# Designing a minibinder for a Clostridium recombinase

The target is a resolvase/invertase-type recombinase catalytic domain-containing protein from Clostridium.

Target sequence: MKILKSLKDKKLGVYLRKESPAENIITGYGRLQWLKYELEEYKGDKKFFIDRSNEDTNLNFLIKAIKSKEIEAVLIWTLDDIDLNLINSLWVTCFMNEIQLISFYEGVIETKDIINTYTGQFSITR

Starting binder: DDDDDEDDEEAEEELRRRHRKMYRELEKILEEREEEYEEELKENPGDEKELEKLKKGIENIEQMMTLLDEYYEEQVEKLEAQQ

This is the structural model for those sequences.
């Protein structure tokens, strides 16, 4: 990911939800393995926050780490991993601390992307 | 001691500027979405799926504004507690 170069040596918080068994079979890789590969040459410290299905414990730890300045940039796998109740909290926290929220799937995230993800993009499909 | 006080005041002003910036952005988006909802309700009152989607979007924006205020208050309290 080219955008990771712009982060230079920032303390990176990496959040992901563990993939389904079906996704693992199709891709041949787990999400964690894939992100570790993408981050192989990343110069900054990295901290991984990993949740299973129906858990948000580590997402909340990430949010706290951002507030305490332990994390200076955030990488997620996809916005779809993040419960709608917490997506706003994550974004507000990132914005107010002036840190980038980057998604492997969606790219660099802005306020409009958060709003559109919640409200807009599925209107084409039933 | 005076330098410490000035640093806290500058940090709080920075938080206030960021809070106002996002709040105004969200207010603008909220107003646009409320107008969109009213137009959809007037033109297609039977399109319950689209109306529900628009209403949930408005609620999401309102929730984000609430979280922004709570975050701001929390950070101000944290700065004051560091003194």
């Amino acid at each position: 990911m080219k955008i990771l170069k712009s982060l230079k040596d920032k303390k990176l918080g990496v959040y992901l939800r563990k993939e389904s068994p079906a996704e693992n079979i199709i891709t041949g890789y787990g999400r964690l393995q894939w992100l570790k590969y993408e981050l192989e040459e990343y110069k900054g410290d990295k901290k991984f926050f990993i949740d299973r299905s129906n858990e948000d414990t580590n997402l909340n730890f990430l949010i706290k780490a951002i507030k305490s300045k332990e994390i200076e940039a955030v990488l997620i796998w996809t916005l779809d991993d993040i419960d709608l109740n917490l997506i706003n909290s994550l974004w507000v926290t990132c914005f107010m601390n002036e840190i980038q929220l980057i998604s492997f799937y969606e790219g660099v995230i802005e306020t409009k992307d958060i709003i559109n993800t919640y409200t807009g993009q599925f209107s084409i499909t039933r | 001691d005076d330098d410490d006080d000035e640093d806290d005041e500058e940090a709080e002003e920075e938080l206030r500027r960021r809070h106002r910036k996002m709040y105004r952005e969200l207010e603008k988006i909220l107003e646009e979405r409320e107008e969109e909802y009213e137009e959809e309700l007037k033109e297609n009152p039977g399109d319950e799926k689209e109306l529900e989607k628009l209403k949930k979007g408005i609620e999401n924006i309102e929730q984000m504004m609430t979280l922004l205020d709570e975050y701001y208050e929390e950070q101000v309290e944290k700065l004051e507690a560091q003194q």

Every structure and binding outcome here is a computational prediction, not a measurement.

## N60V/L68I

Which label fits N60V/L68I: beneficial, detrimental or neutral?

Prediction: Neutral. Both mutations put branched hydrophobic side chains in the binder's second helix. Neither the start nor the mutant settles into a reliable position on the target, and the start remains the running best.

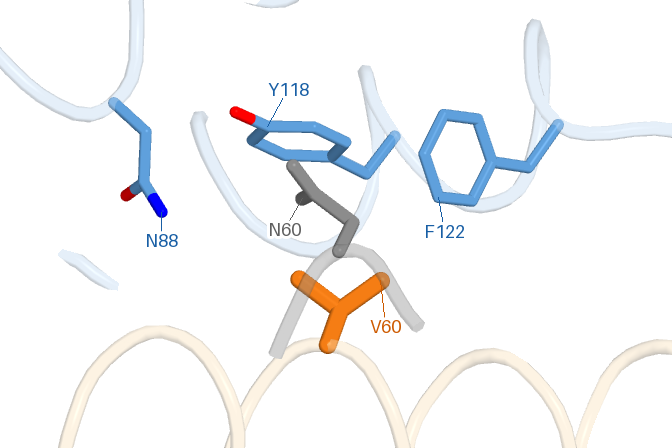
N60V beside target Asn88, Tyr118 and Phe122, with the old side chain gray, the new one orange and target residues blue. Here and below, any dashes link polar atoms that lie close in one sampled model; the text counts only contacts that most of the models share.

## E50D

Is the E50D mutant a stronger or weaker binder than the running best?

Prediction: Neither, about on par. Aspartate shortens this second-helix side chain but keeps its charge. The binder's placement stays uncertain, and the mutation is dropped.

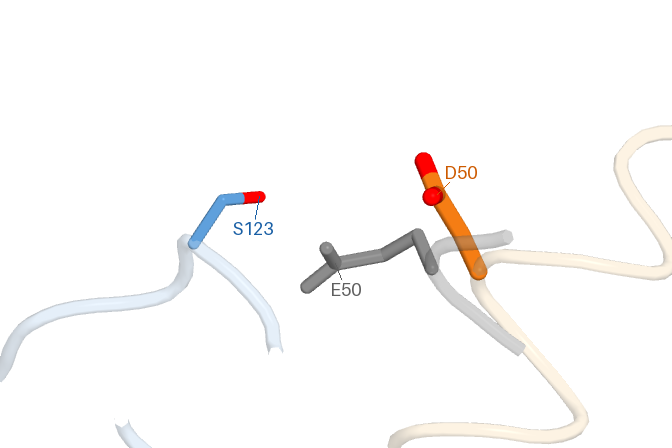
E50D with target Ser123.

## L68Y

How does L68Y rate for binding?

Prediction: Harmful, most likely. A larger, more polar aromatic replaces leucine in the second helix. With neither version docked reliably, contacts cannot explain the decline. Leu68 stays.

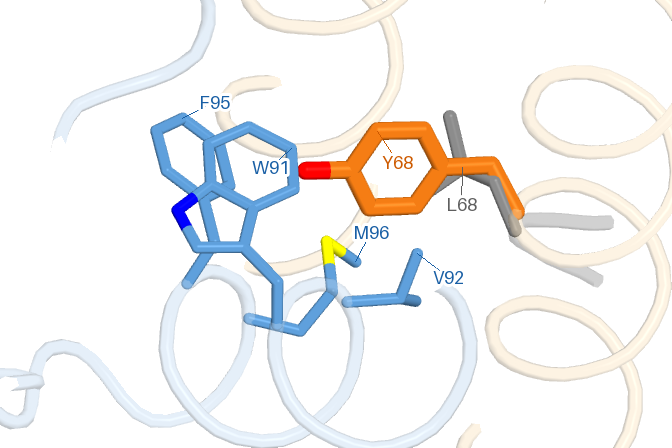
L68Y with target Trp91, Val92, Phe95 and Met96.

## E14Q

Is E14Q a gain or a loss for binding?

Prediction: Seemingly a gain. The binder now takes a defined position, although Gln14, in its first helix, makes no lasting contact with the target. Removing a negative charge may ease repulsion from the target's Glu98. This mutant becomes the running best.

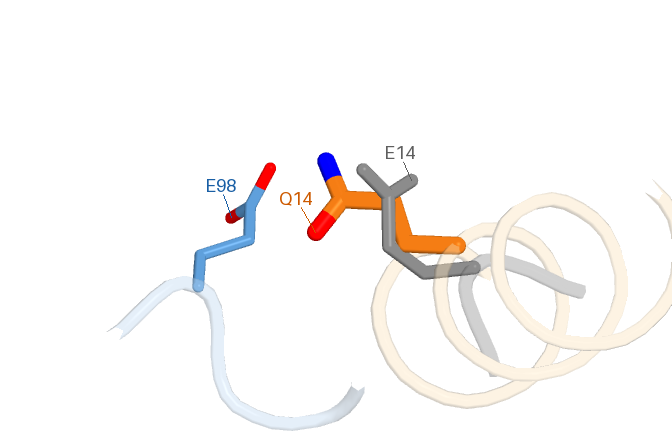
E14Q with target Glu98.

## M22I

Is M22I beneficial, detrimental or neutral?

Prediction: Strongly detrimental. Met22, in the binder's first helix, rests against the target's Trp91 and Phe95, and with isoleucine the model no longer docks reliably. A long, flexible side chain probably fits these rings better than one branched near the backbone. Met22 stays.

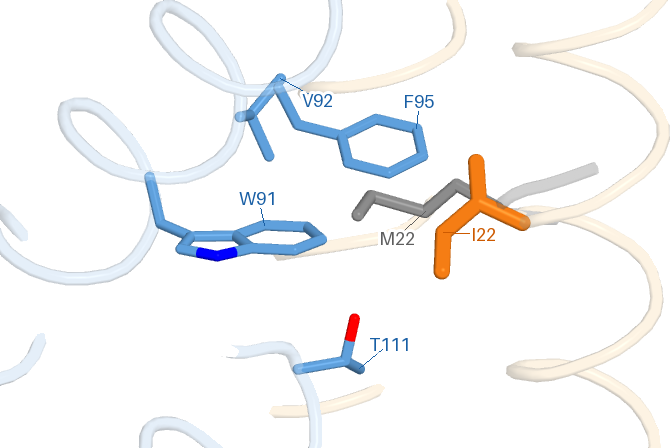
M22I with target Trp91, Val92, Phe95 and Thr111.

## I61T

Does I61T bind more strongly or more weakly than the running best?

Prediction: Neither, about level. Ile61, in the second helix, lies against the target's Ile115, which the smaller threonine only grazes. The binder's Asn60 gains a hydrogen bond to that residue's backbone, perhaps compensating, and its Met22 shifts from target Trp91 to Val92. Ile61 is kept.

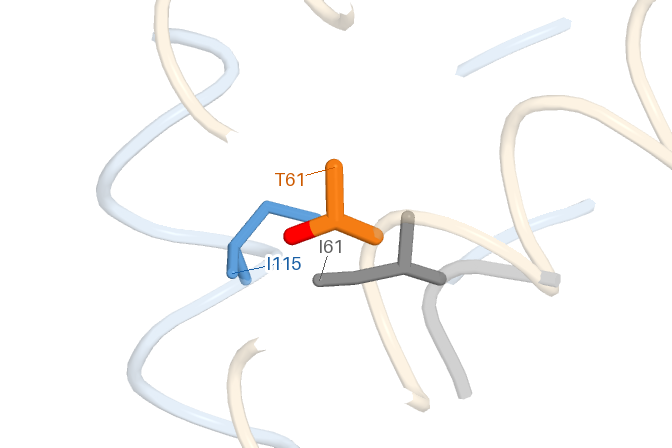
I61T with target Ile115.

## N60I

How would you rate N60I?

Prediction: Highly beneficial, most likely. Asn60, in the second helix, hydrogen-bonds to the target's Asn88 and touches Tyr118. Isoleucine gives up the bond but nestles against both Leu84 and Tyr118, a patch that seems to prefer a hydrophobic partner. The first helix adjusts too: Ile29 gains target Thr111 and Lys112, Met22 trades Trp91 for Val92, and Leu15 loses Met96.

The earlier valine at this position showed no benefit, but it came with L68I in a binder that lacked a settled position. N60I joins E14Q in the running best.

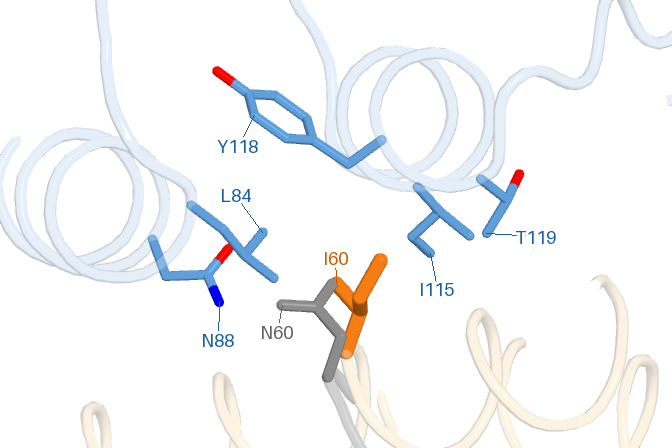
N60I with target Leu84, Asn88, Ile115, Tyr118 and Thr119.

## Y71Q

In your view, is Y71Q a gain or a loss?

Prediction: Seemingly a loss. Tyr71, in the second helix, spans the target's Lys67, Val92, Thr93 and Met96 and hydrogen-bonds to Asn97. Glutamine reaches only Val92 and Thr93, bonding to the latter, while the binder's Lys21, Met22 and Glu25 each lose a contact. The broad ring appears hard to replace, so Tyr71 stays.

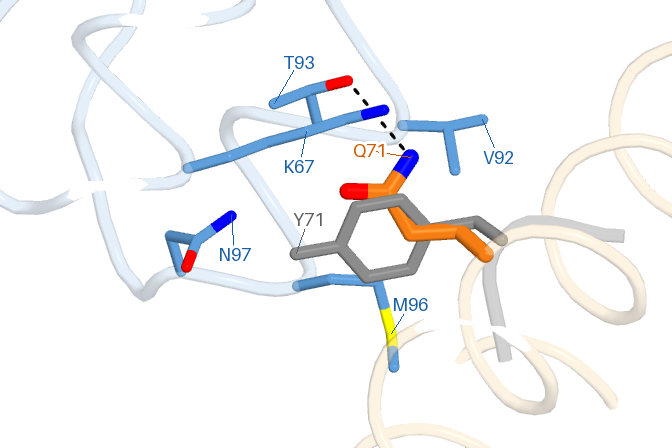
Y71Q with target Lys67, Val92, Thr93, Met96 and Asn97.

## R18N/M64V

Which label suits R18N/M64V: beneficial, detrimental or neutral?

Prediction: Strongly detrimental. In the first helix, Arg18 touches the target's Met96 and Glu98 and hydrogen-bonds to the Met96 backbone. In the second, Met64 fits among target Asn88, Trp91, Thr111 and Ile114. With both shortened, the binder has no dependable placement. Lost reach is a plausible cause, but either mutation could be responsible, and neither is kept.

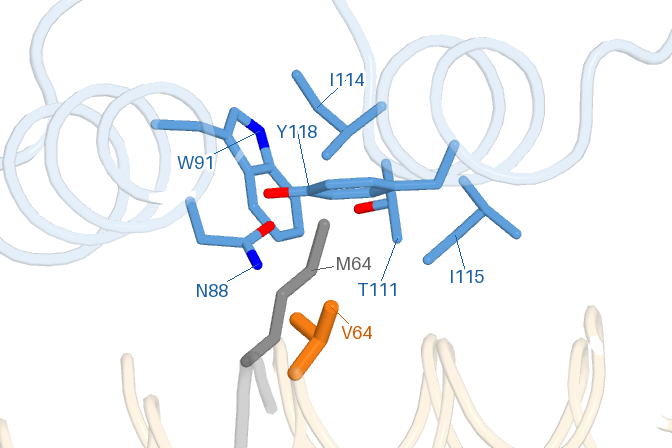
M64V with target Asn88, Trp91, Thr111, Ile114, Ile115 and Tyr118.

## L26R/K56P

Is L26R/K56P a stronger or weaker binder than the running best?

Prediction: Much weaker. Leu26, in the first helix, brushes the target's Thr111, whereas arginine finds no steady partner. Pro56 keeps lysine's contact with target Thr119, but the binder's Arg33 loses its hydrogen bond to Asn116. Proline may distort the second helix, or arginine may be awkward in leucine's place. The effects cannot be separated, and both mutations are dropped.

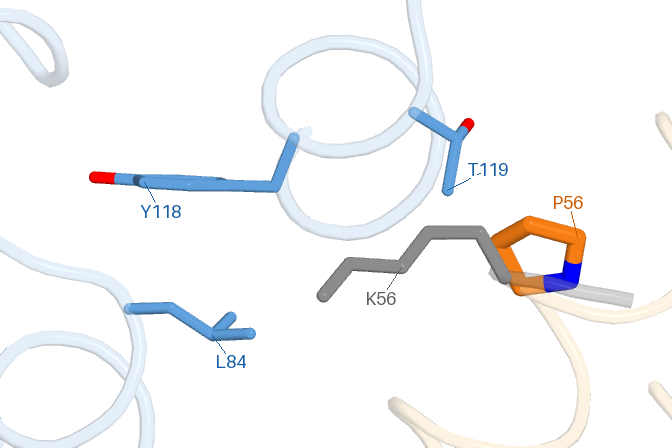
K56P with target Leu84, Tyr118 and Thr119.

## E25Q

How does E25Q rate as a change to binding?

Prediction: Neutral, most likely. Glu25, in the first helix, hydrogen-bonds to the target's Thr111, and glutamine, of the same length, does likewise. The charge seems dispensable. The running best keeps Glu25.

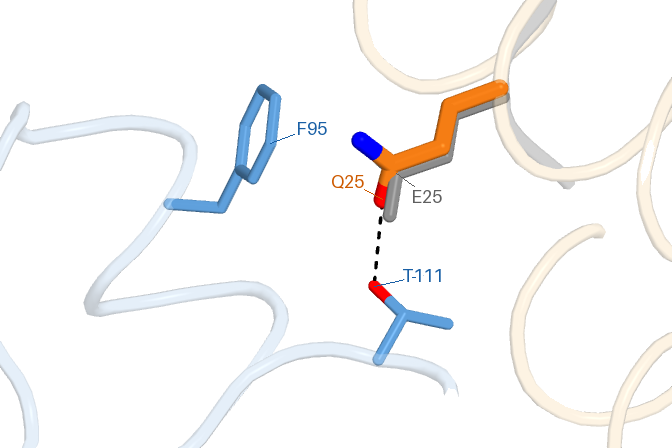
E25Q with target Phe95 and Thr111.

## E25N

Would you call E25N a gain or a loss?

Prediction: Seemingly a large loss. Asparagine no longer holds the target's Thr111. Along the same binder helix, Lys21 loses target Phe95, and both Ile29 and Glu32 lose Lys112. Since glutamine is tolerated and asparagine is one carbon shorter, reach is probably what matters. Glu25 stays.

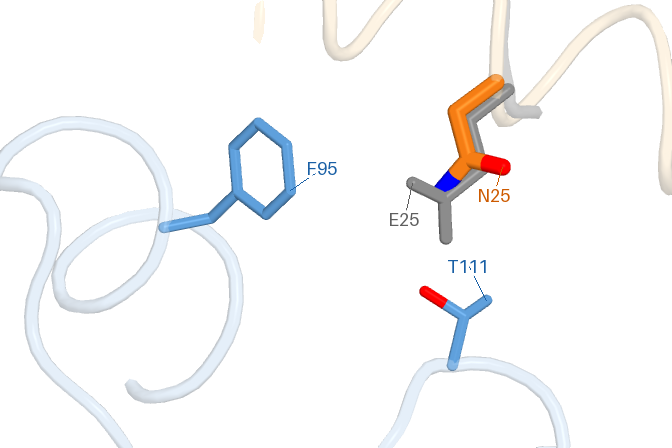
E25N with target Phe95 and Thr111.

## K21A

Is K21A best labelled beneficial, detrimental or neutral?

Prediction: Detrimental. Lys21, in the first helix, lies against the target's Phe95, while alanine makes no lasting contact. Lysine's long carbon chain likely covers part of the ring that a methyl group cannot reach. Lys21 is retained.

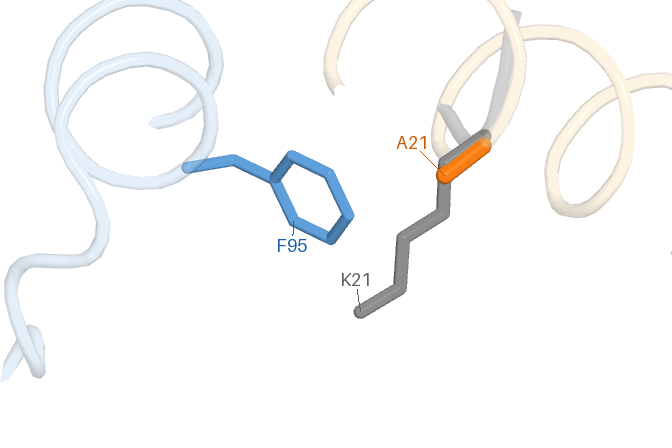
K21A with target Phe95.

## L67M

Is L67M stronger or weaker than the running best?

Prediction: Neither, roughly equal. The binder's Leu67, in the second helix, touches target Asn88, and methionine adds Ser89. Elsewhere, Ile29 and Ile60 gain target Ile115, while Lys56 loses Thr119 and Met64 loses Thr111. These shifts may cancel out, and Leu67 stays.

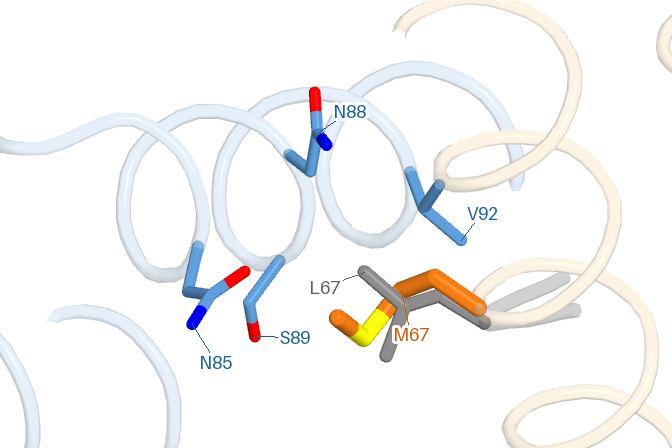
L67M with target Asn85, Asn88, Ser89 and Val92.

## R18Q/R33Y

How would you rate R18Q/R33Y?

Prediction: Beneficial, most likely. Both positions are in the first helix. Gln18 keeps arginine's contacts with the target's Met96 and Glu98, but hydrogen-bonds to the backbone of Phe95 instead of Met96. Tyr33 preserves the bond to target Asn116 and adds packing against Ile115. The binder's Gln14 also gains hydrogen bonds to Glu98 and the Met96 backbone, perhaps because the smaller Gln18 leaves it room. Neither mutation can be credited alone, and both enter the running best.

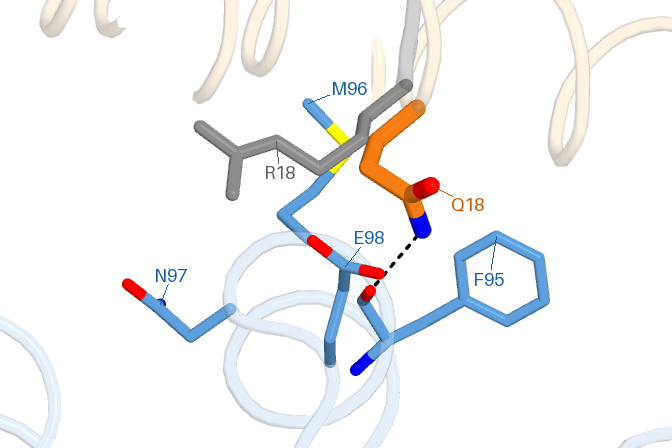
R18Q with target Phe95, Met96, Asn97 and Glu98.

## Y33E

Is Y33E a gain or a loss, in your view?

Prediction: Seemingly neither; a wash. Glutamate loses tyrosine's hydrogen bond to the target's Asn116 and only skims Ile115. Those contacts evidently count for little, which hints, without proving it, that R18Q supplied the preceding gain. Tyr33 is kept.

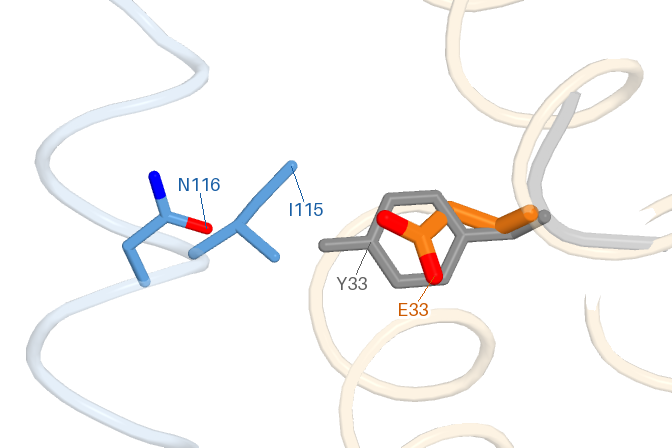
Y33E with target Ile115 and Asn116.

## K21Y

Which label fits K21Y: beneficial, detrimental or neutral?

Prediction: Strongly detrimental. Tyrosine still touches the target's Phe95, but the binder's Gln14 loses both hydrogen bonds and its Met22 loses target Val92. The rigid ring may push the first helix out of place. As alanine also fares worse, the position seems to need a long but slender side chain. Lys21 stays.

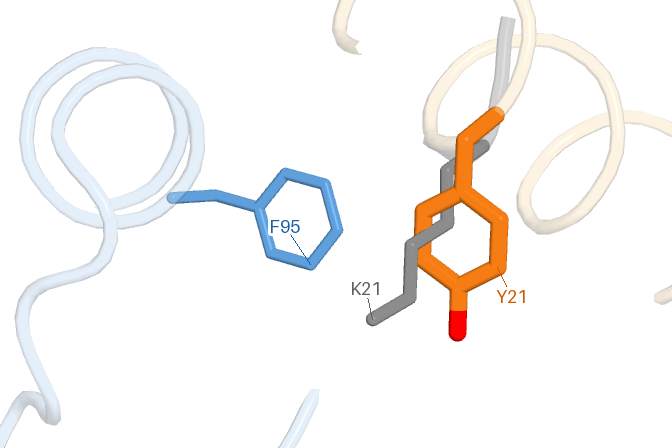
K21Y with target Phe95.

## I29Y

Is I29Y a stronger or weaker binder than the running best?

Prediction: Neither, about on par. Ile29, in the first helix, sits against the target's Thr111 and Lys112, and tyrosine also reaches Ile115. However, the binder's Glu32 loses its salt bridge to Lys112 and its Tyr33 the bond to Asn116, possibly offsetting the extra packing. Ile29 stays.

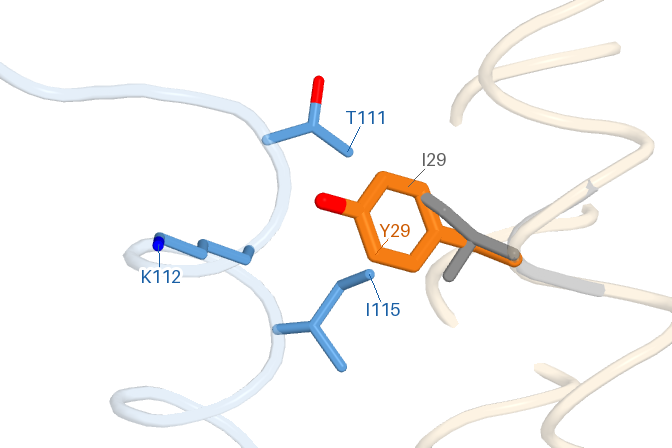
I29Y with target Thr111, Lys112 and Ile115.

## What this target wants from a binder

The best design overall carries E14Q/R18Q/R33Y/N60I. It docks confidently in the model and is predicted to bind far better than the start.

Final binder: DDDDDEDDEEAEEQLRRQHRKMYRELEKILEEYEEEYEEELKENPGDEKELEKLKKGIEIIEQMMTLLDEYYEEQVEKLEAQQ

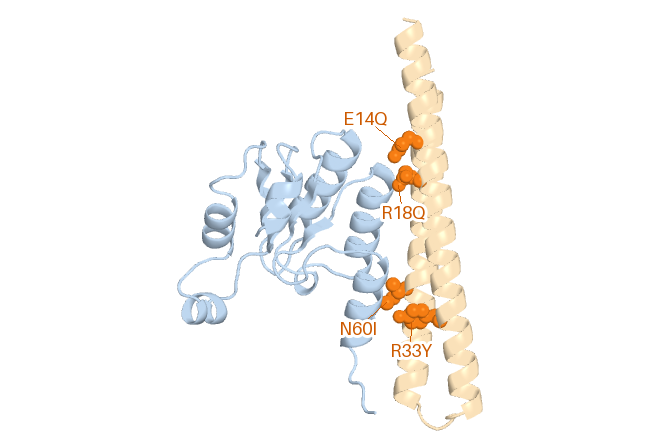
The final complex, with the target pale blue, the binder pale orange and side chains that differ from the start as orange spheres.

The predictions favor two binder helices laid across a largely helical, hydrophobic target surface. Ile60 supplies a hydrophobic partner for target Leu84 and Tyr118, flexible Met22 covers Val92 and Phe95, and aromatic Tyr71 spans Val92, Thr93 and Met96 while bonding to Asn97. The binder's Met64 and Leu68 add packing against target Trp91 and Val92, respectively, though their individual importance is less certain.

Among the polar positions, the predictions favor neutral glutamines at binder positions 14 and 18, near the target's Glu98 and the backbone of Phe95 and Met96. Position 21 suits a long, slender lysine against target Phe95, and position 25 needs the reach of glutamate or glutamine to bond with Thr111. Binder positions 29, 33, 61 and 67 tolerate the alternatives tried.

The models argue against shortening binder residues 21 or 25, placing a ring at 21, branching residue 22 near the backbone, or replacing the ring at 71 with glutamine. R18N/M64V and L26R/K56P are also disfavored as pairs, as is L68Y, though it was tried only before the binder docked reliably. An added contact brings no predicted gain when neighboring residues lose theirs in exchange.